The target is small ribosomal subunit protein eS24, from the TACK group.

Target sequence: MQVKIESTKDNPLLKRKEVEFTIIQGPKDKTPQRLEVKKALAIEMQVSDDVVMVKRLQTKTGTNIAKGIANVYQSVAQAKIVEPEYICKRNSTPEKAKEEATA

Starting binder sequence: SELEDVVDALMENYNYVRSEPGGDEERLYELMRWLVREMSRRDAEEVVRMIRRRGAPELAEMFRRVMEEQ

All structures and binding outcomes here are computed predictions, and none has been tested by experiment.

## Mutant 1

L31->M leaves predicted binding about unchanged. On the binder's second helix, leucine rests against target I81 and V82, and methionine reaches the same pair. This hydrophobic patch seems to accept either side chain. The starting design remains the incumbent, the best design so far and the one on which the next mutant is built.

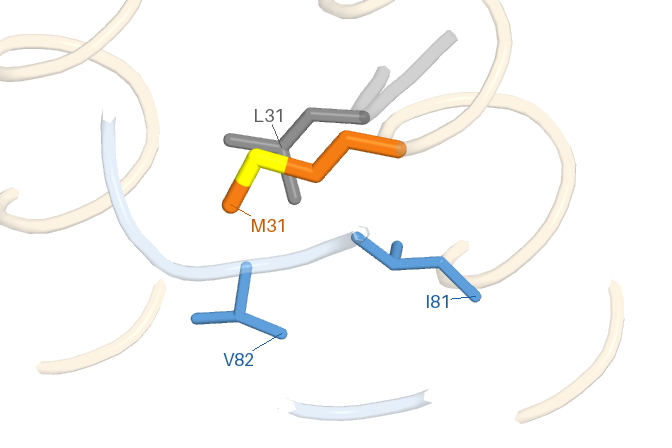
L31->M beside target I81 and V82, with the old side chain gray, the new one orange and target residues blue. Dashes in these pictures mark polar contacts in a single prediction; only those that persist from model to model count as bonds in the text.

## Mutant 2

L31->V + E38->K ranks worse than the incumbent. Before the edits, binder L31 covers target I81 and V82, while E38 grazes target K15. Afterward, the binder cannot be placed reliably. Valine may be too short, or lysine may repel K15, but this mutant cannot separate the two effects.

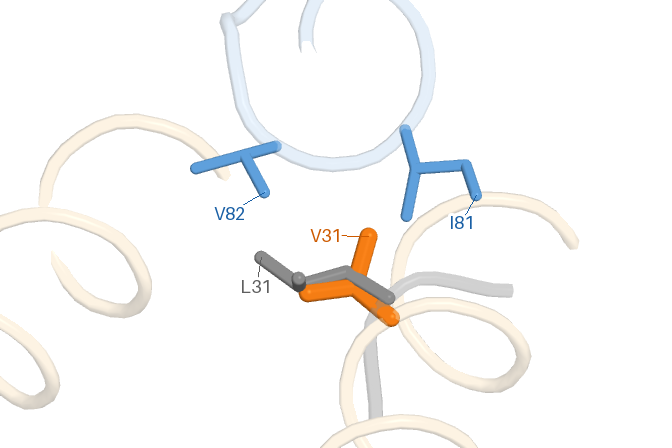
L31->V with target I81 and V82.

## Mutant 3

With E12->Q + L35->M, predicted binding is reduced. Binder E12, on the first helix, forms a salt bridge with target K55, and L35 lightly brushes target L13 and L14. Neutral glutamine cannot keep the charge pair, a plausible cost, although the mutant's bound position is uncertain and methionine may contribute.

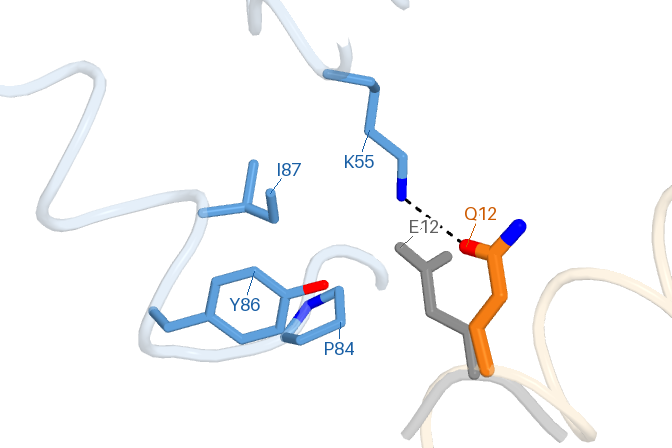
E12->Q with target K55, P84, Y86 and I87.

## Mutant 4

E12->W is predicted to bind worse. A bulky, uncharged ring replaces the partner of target K55, and no dependable complex emerges. This single edit suggests that glutamate suits the site, even with the like charge of target E83 nearby.

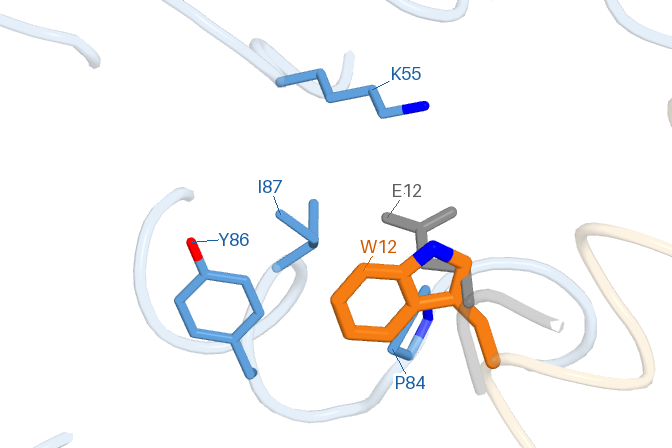
E12->W with target K55, P84, Y86 and I87.

## Mutant 5

L31->V alone lowers predicted affinity, so the lysine of mutant 2 is not needed for a loss. The binder's placement is again uncertain. Since leucine and methionine both serve here, the shorter, beta-branched valine probably fails to reach target I81 and V82, or sits less comfortably in the helix.

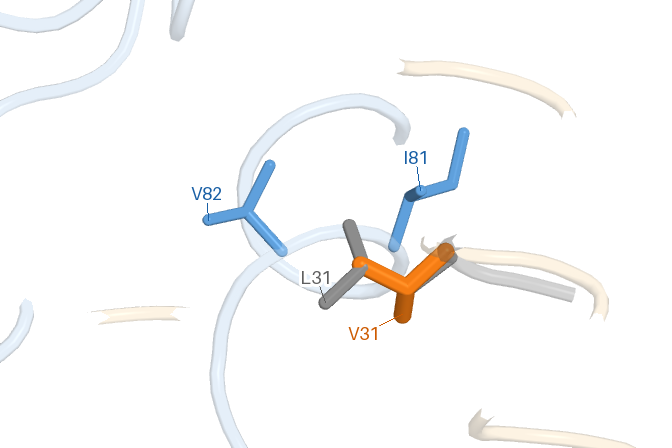
L31->V beside target I81 and V82.

## Mutant 6

V6->Y + N13->F ranks far worse. In the incumbent, binder V6 lies against target L13 and L14, while binder N13 hydrogen-bonds to the backbone of target V82 and touches P84. The mutant gives no trustworthy arrangement to inspect. Two aromatic rings may crowd this face of the helix, and phenylalanine cannot supply the hydrogen bond.

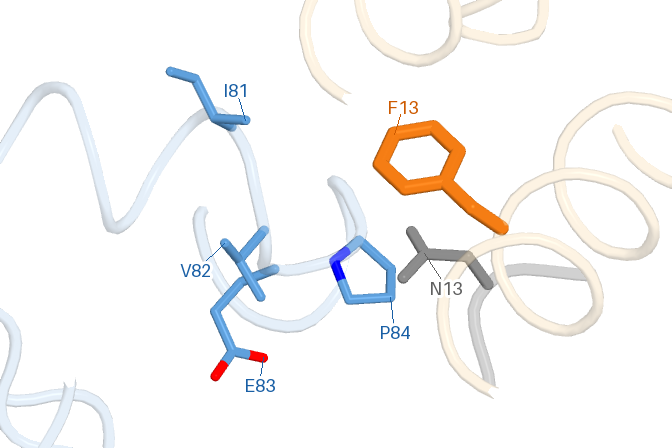
N13->F with target I81, V82, E83 and P84.

## Mutant 7

D5->E + E69->Q improves predicted binding and becomes the incumbent. The salt bridge from binder position 5 moves from target K9 to R16, while the side chain stays against the like-charged target E18. Glutamate's extra methylene may allow a better charge pairing. Binder position 69 has no lasting target contact in either form, so D5->E is the likelier cause, though it is not tested alone.

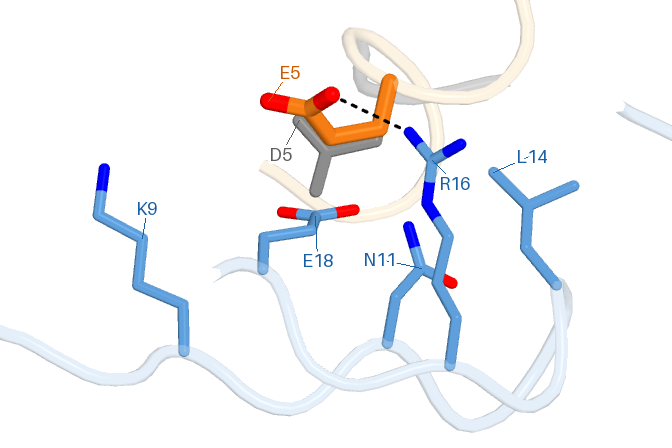
D5->E with target K9, N11, L14, R16 and E18.

## Mutant 8

N13->Y is inferior by the score. Tyrosine keeps the contact with target P84 but loses the hydrogen bond to the backbone of V82. A small amide that can bond to the main chain appears more useful here than a large ring, in keeping with mutant 6.

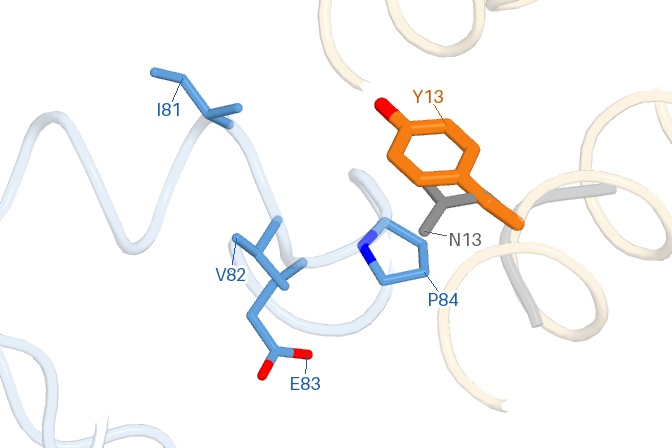
N13->Y with target I81, V82, E83 and P84.

## Mutant 9

V6->A + E30->V is predicted to bind better, and both edits are carried forward. Alanine retains only a glancing contact with target L13 and L14. At binder position 30, glutamate has no steady partner, whereas valine meets target I81. Elsewhere, binder E2 gains contact with target N11, and binder L35 settles against target L13. The gain may come from added hydrophobic cover on I81, closer seating around the smaller alanine, or both.

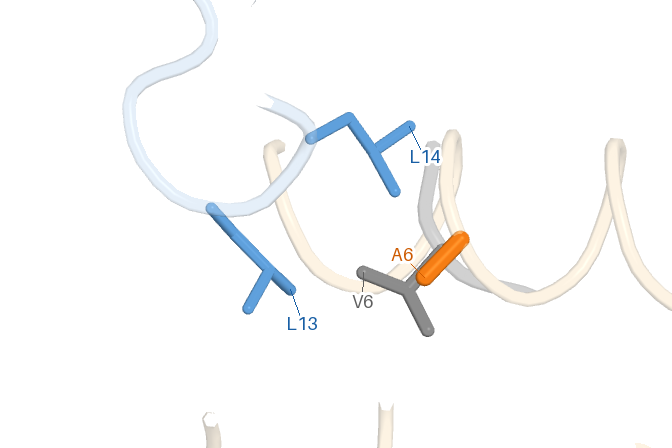
V6->A with target L13 and L14.

## Mutant 10

Predicted affinity is far lower for E5->D + A6->E. Aspartate returns the salt bridge from target R16 to K9. The new E6 hydrogen-bonds to target N11 and touches L14, but binder E2 loses its packing against target N11, P12 and L13. A larger, charged residue at position 6 may push the start of the helix off this loop, though the shorter acid could share the blame.

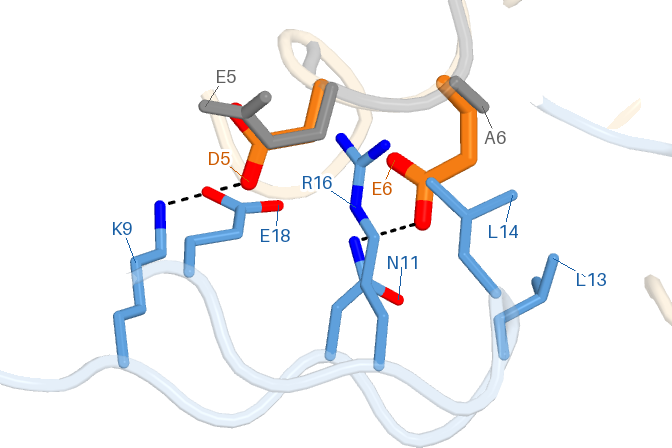
E5->D + A6->E with target K9, N11, L13, L14, R16 and E18.

## Mutant 11

E2->I + L3->W ranks worse. Binder E2 lies along target N11, P12 and L13 and hydrogen-bonds to the L13 backbone; isoleucine keeps only the N11 contact. Tryptophan makes fuller contact with target L13 than binder L3 does, but apparently does not make up for what is lost.

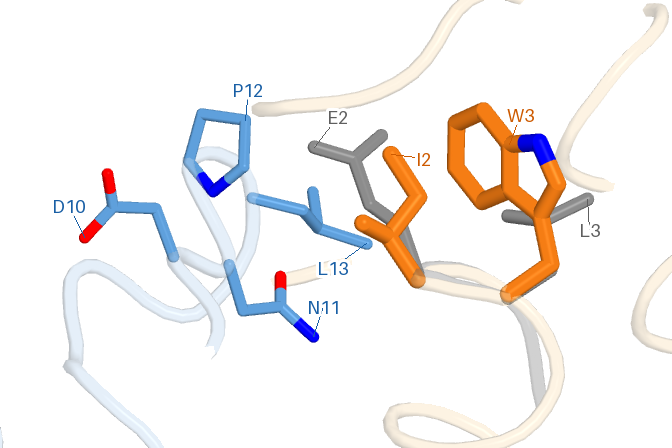
E2->I + L3->W with target D10, N11, P12 and L13.

## Mutant 12

Y16->F + E38->D reduces predicted binding. Phenylalanine preserves the packing against target E85 and Y86, aspartate gains a salt bridge to target K15, and binder W34 now reaches target V82. Binder E2, however, loses touch with target N11. These mostly favorable-looking contacts do not explain the result.

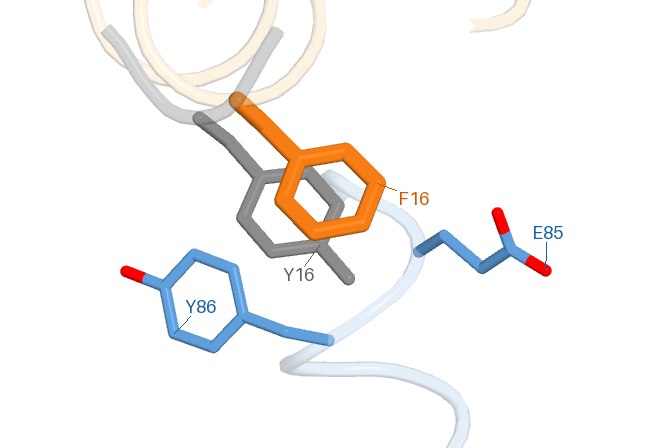
Y16->F with target E85 and Y86.

## Mutant 13

W34->Y is superior by the score and joins the incumbent. Tryptophan spreads over target L13, L14, K15, Q78 and I81. Tyrosine keeps the packing against Q78 and I81 and adds hydrogen bonds to Q78 and the L13 backbone. Its hydroxyl seems to link the two target segments, which may be worth more than the broader ring.

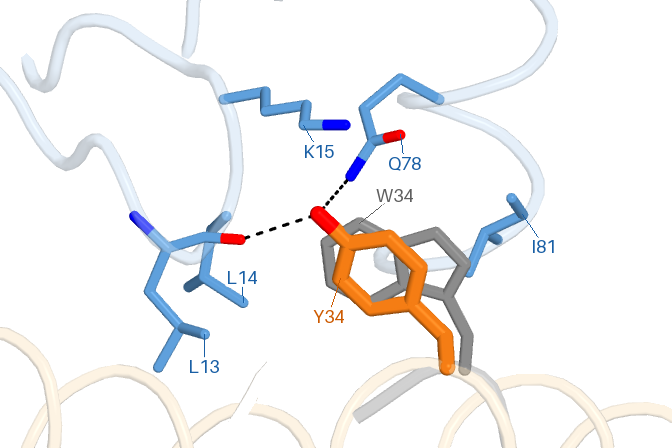
W34->Y with target L13, L14, K15, Q78 and I81.

## Mutant 14

E12->Y + E38->T is predicted to bind far worse. Tyrosine lies against target K55, P84 and Y86 and hydrogen-bonds to Y86, while threonine meets target L13. Yet the K55 salt bridge is gone, and binder Y16 loses contact with target E85. Threonine's part is unresolved, but together with mutants 3 and 4, the result points to a need for negative charge at binder position 12.

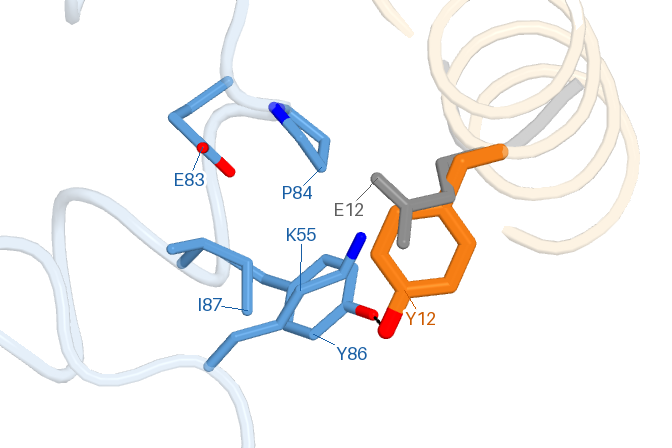
E12->Y with target K55, E83, P84, Y86 and I87.

## Mutant 15

With G23->A, predicted affinity is higher, and the edit is kept. The glycine, in a binder loop, has no stable contact with the target, and alanine only skims target E85. So faint a contact explains little; alanine may instead help by restricting the loop's flexibility.

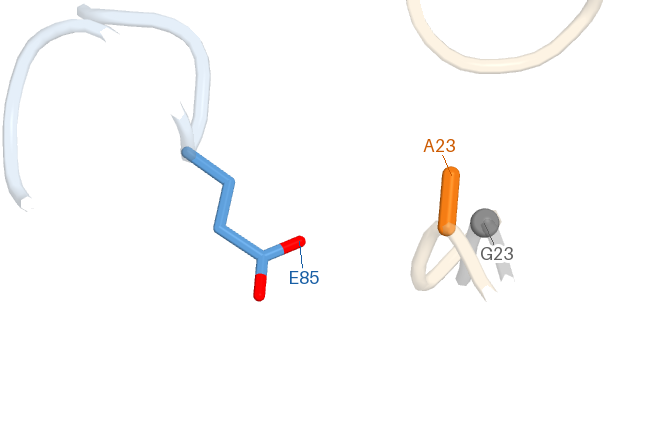
G23->A with target E85.

## Mutant 16

R18->V ranks about level with the incumbent and is not kept. Although position 18 belongs to the binder's first helix, neither side chain engages the target consistently, which probably explains why the lost charge matters so little.

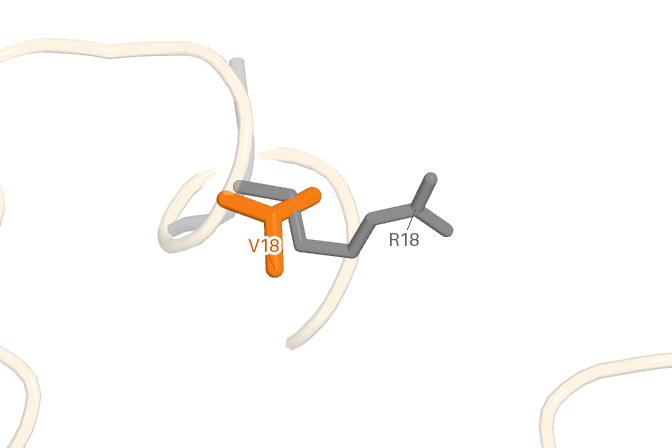
R18->V, with no target residue close enough to draw.

## Mutant 17

Predicted binding is essentially unchanged by M11->L. One hydrophobic residue replaces another on the first helix, and neither holds a contact with the target. The incumbent keeps its methionine.

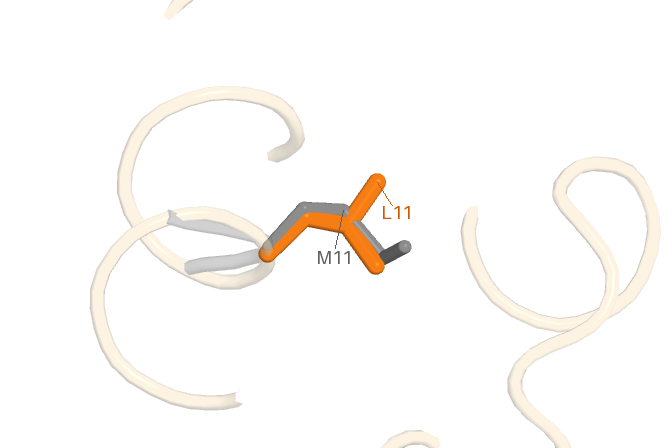
M11->L, with no target residue near enough to show.

## Mutant 18

M11->L + E61->R ranks about the same, and the incumbent stands. Binder position 61, on the fourth helix, lacks a persistent target contact, as does position 11. Even a charge reversal appears to be tolerated there.

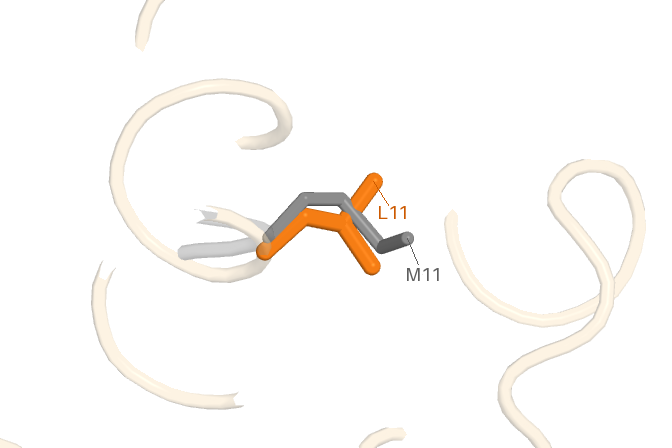
M11->L, with no target residue within drawing range.

## What the target wants

The best design is mutant 15, which carries D5->E + V6->A + G23->A + E30->V + W34->Y + E69->Q. It ranks far better than the starting design, and its interface is predicted with confidence.

Final binder sequence: SELEEAVDALMENYNYVRSEPGADEERLYVLMRYLVREMSRRDAEEVVRMIRRRGAPELAEMFRRVMEQQ

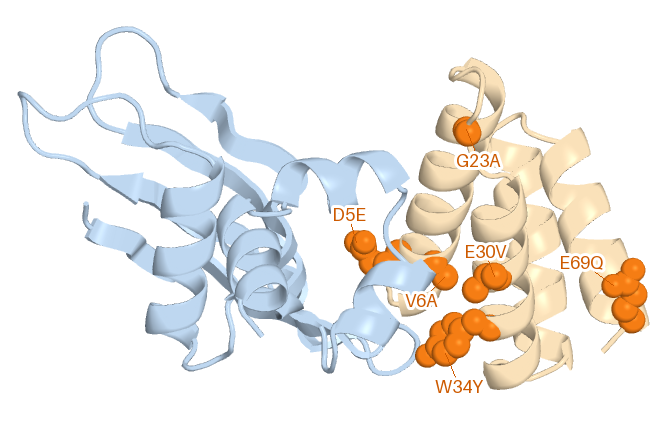
The final complex, with the target pale blue, the binder pale orange and side chains that differ from the start as orange spheres.

The predictions favor a binder that covers two hydrophobic patches, target L13 and L14 and target I81 and V82, with polar bonds around them. Binder L35 and M39 meet the first patch. The second takes leucine or methionine at position 31, with V30 alongside. Tyrosine at 34 spans both regions and is preferred to tryptophan.

The favored polar contacts include hydrogen bonds to the target's backbone: binder E2 and Y34 to L13, binder N13 to V82, and binder R27, which is never varied, to K80 and E83. Glutamates at binder positions 5 and 12 pair with target R16 and K55, and binder Y16 rests on target E85 and Y86. Alanine is favored at loop position 23, and also at 6 when accompanied by V30.

The predictions disfavor removing the acid at 12, shortening 31 to valine, or placing an aromatic ring at 13. Paired edits also caution against a bulky or charged residue at 6 and against giving up the hydrogen bond at 2. Added packing does not make up for a lost salt bridge or backbone hydrogen bond in any of these mutants.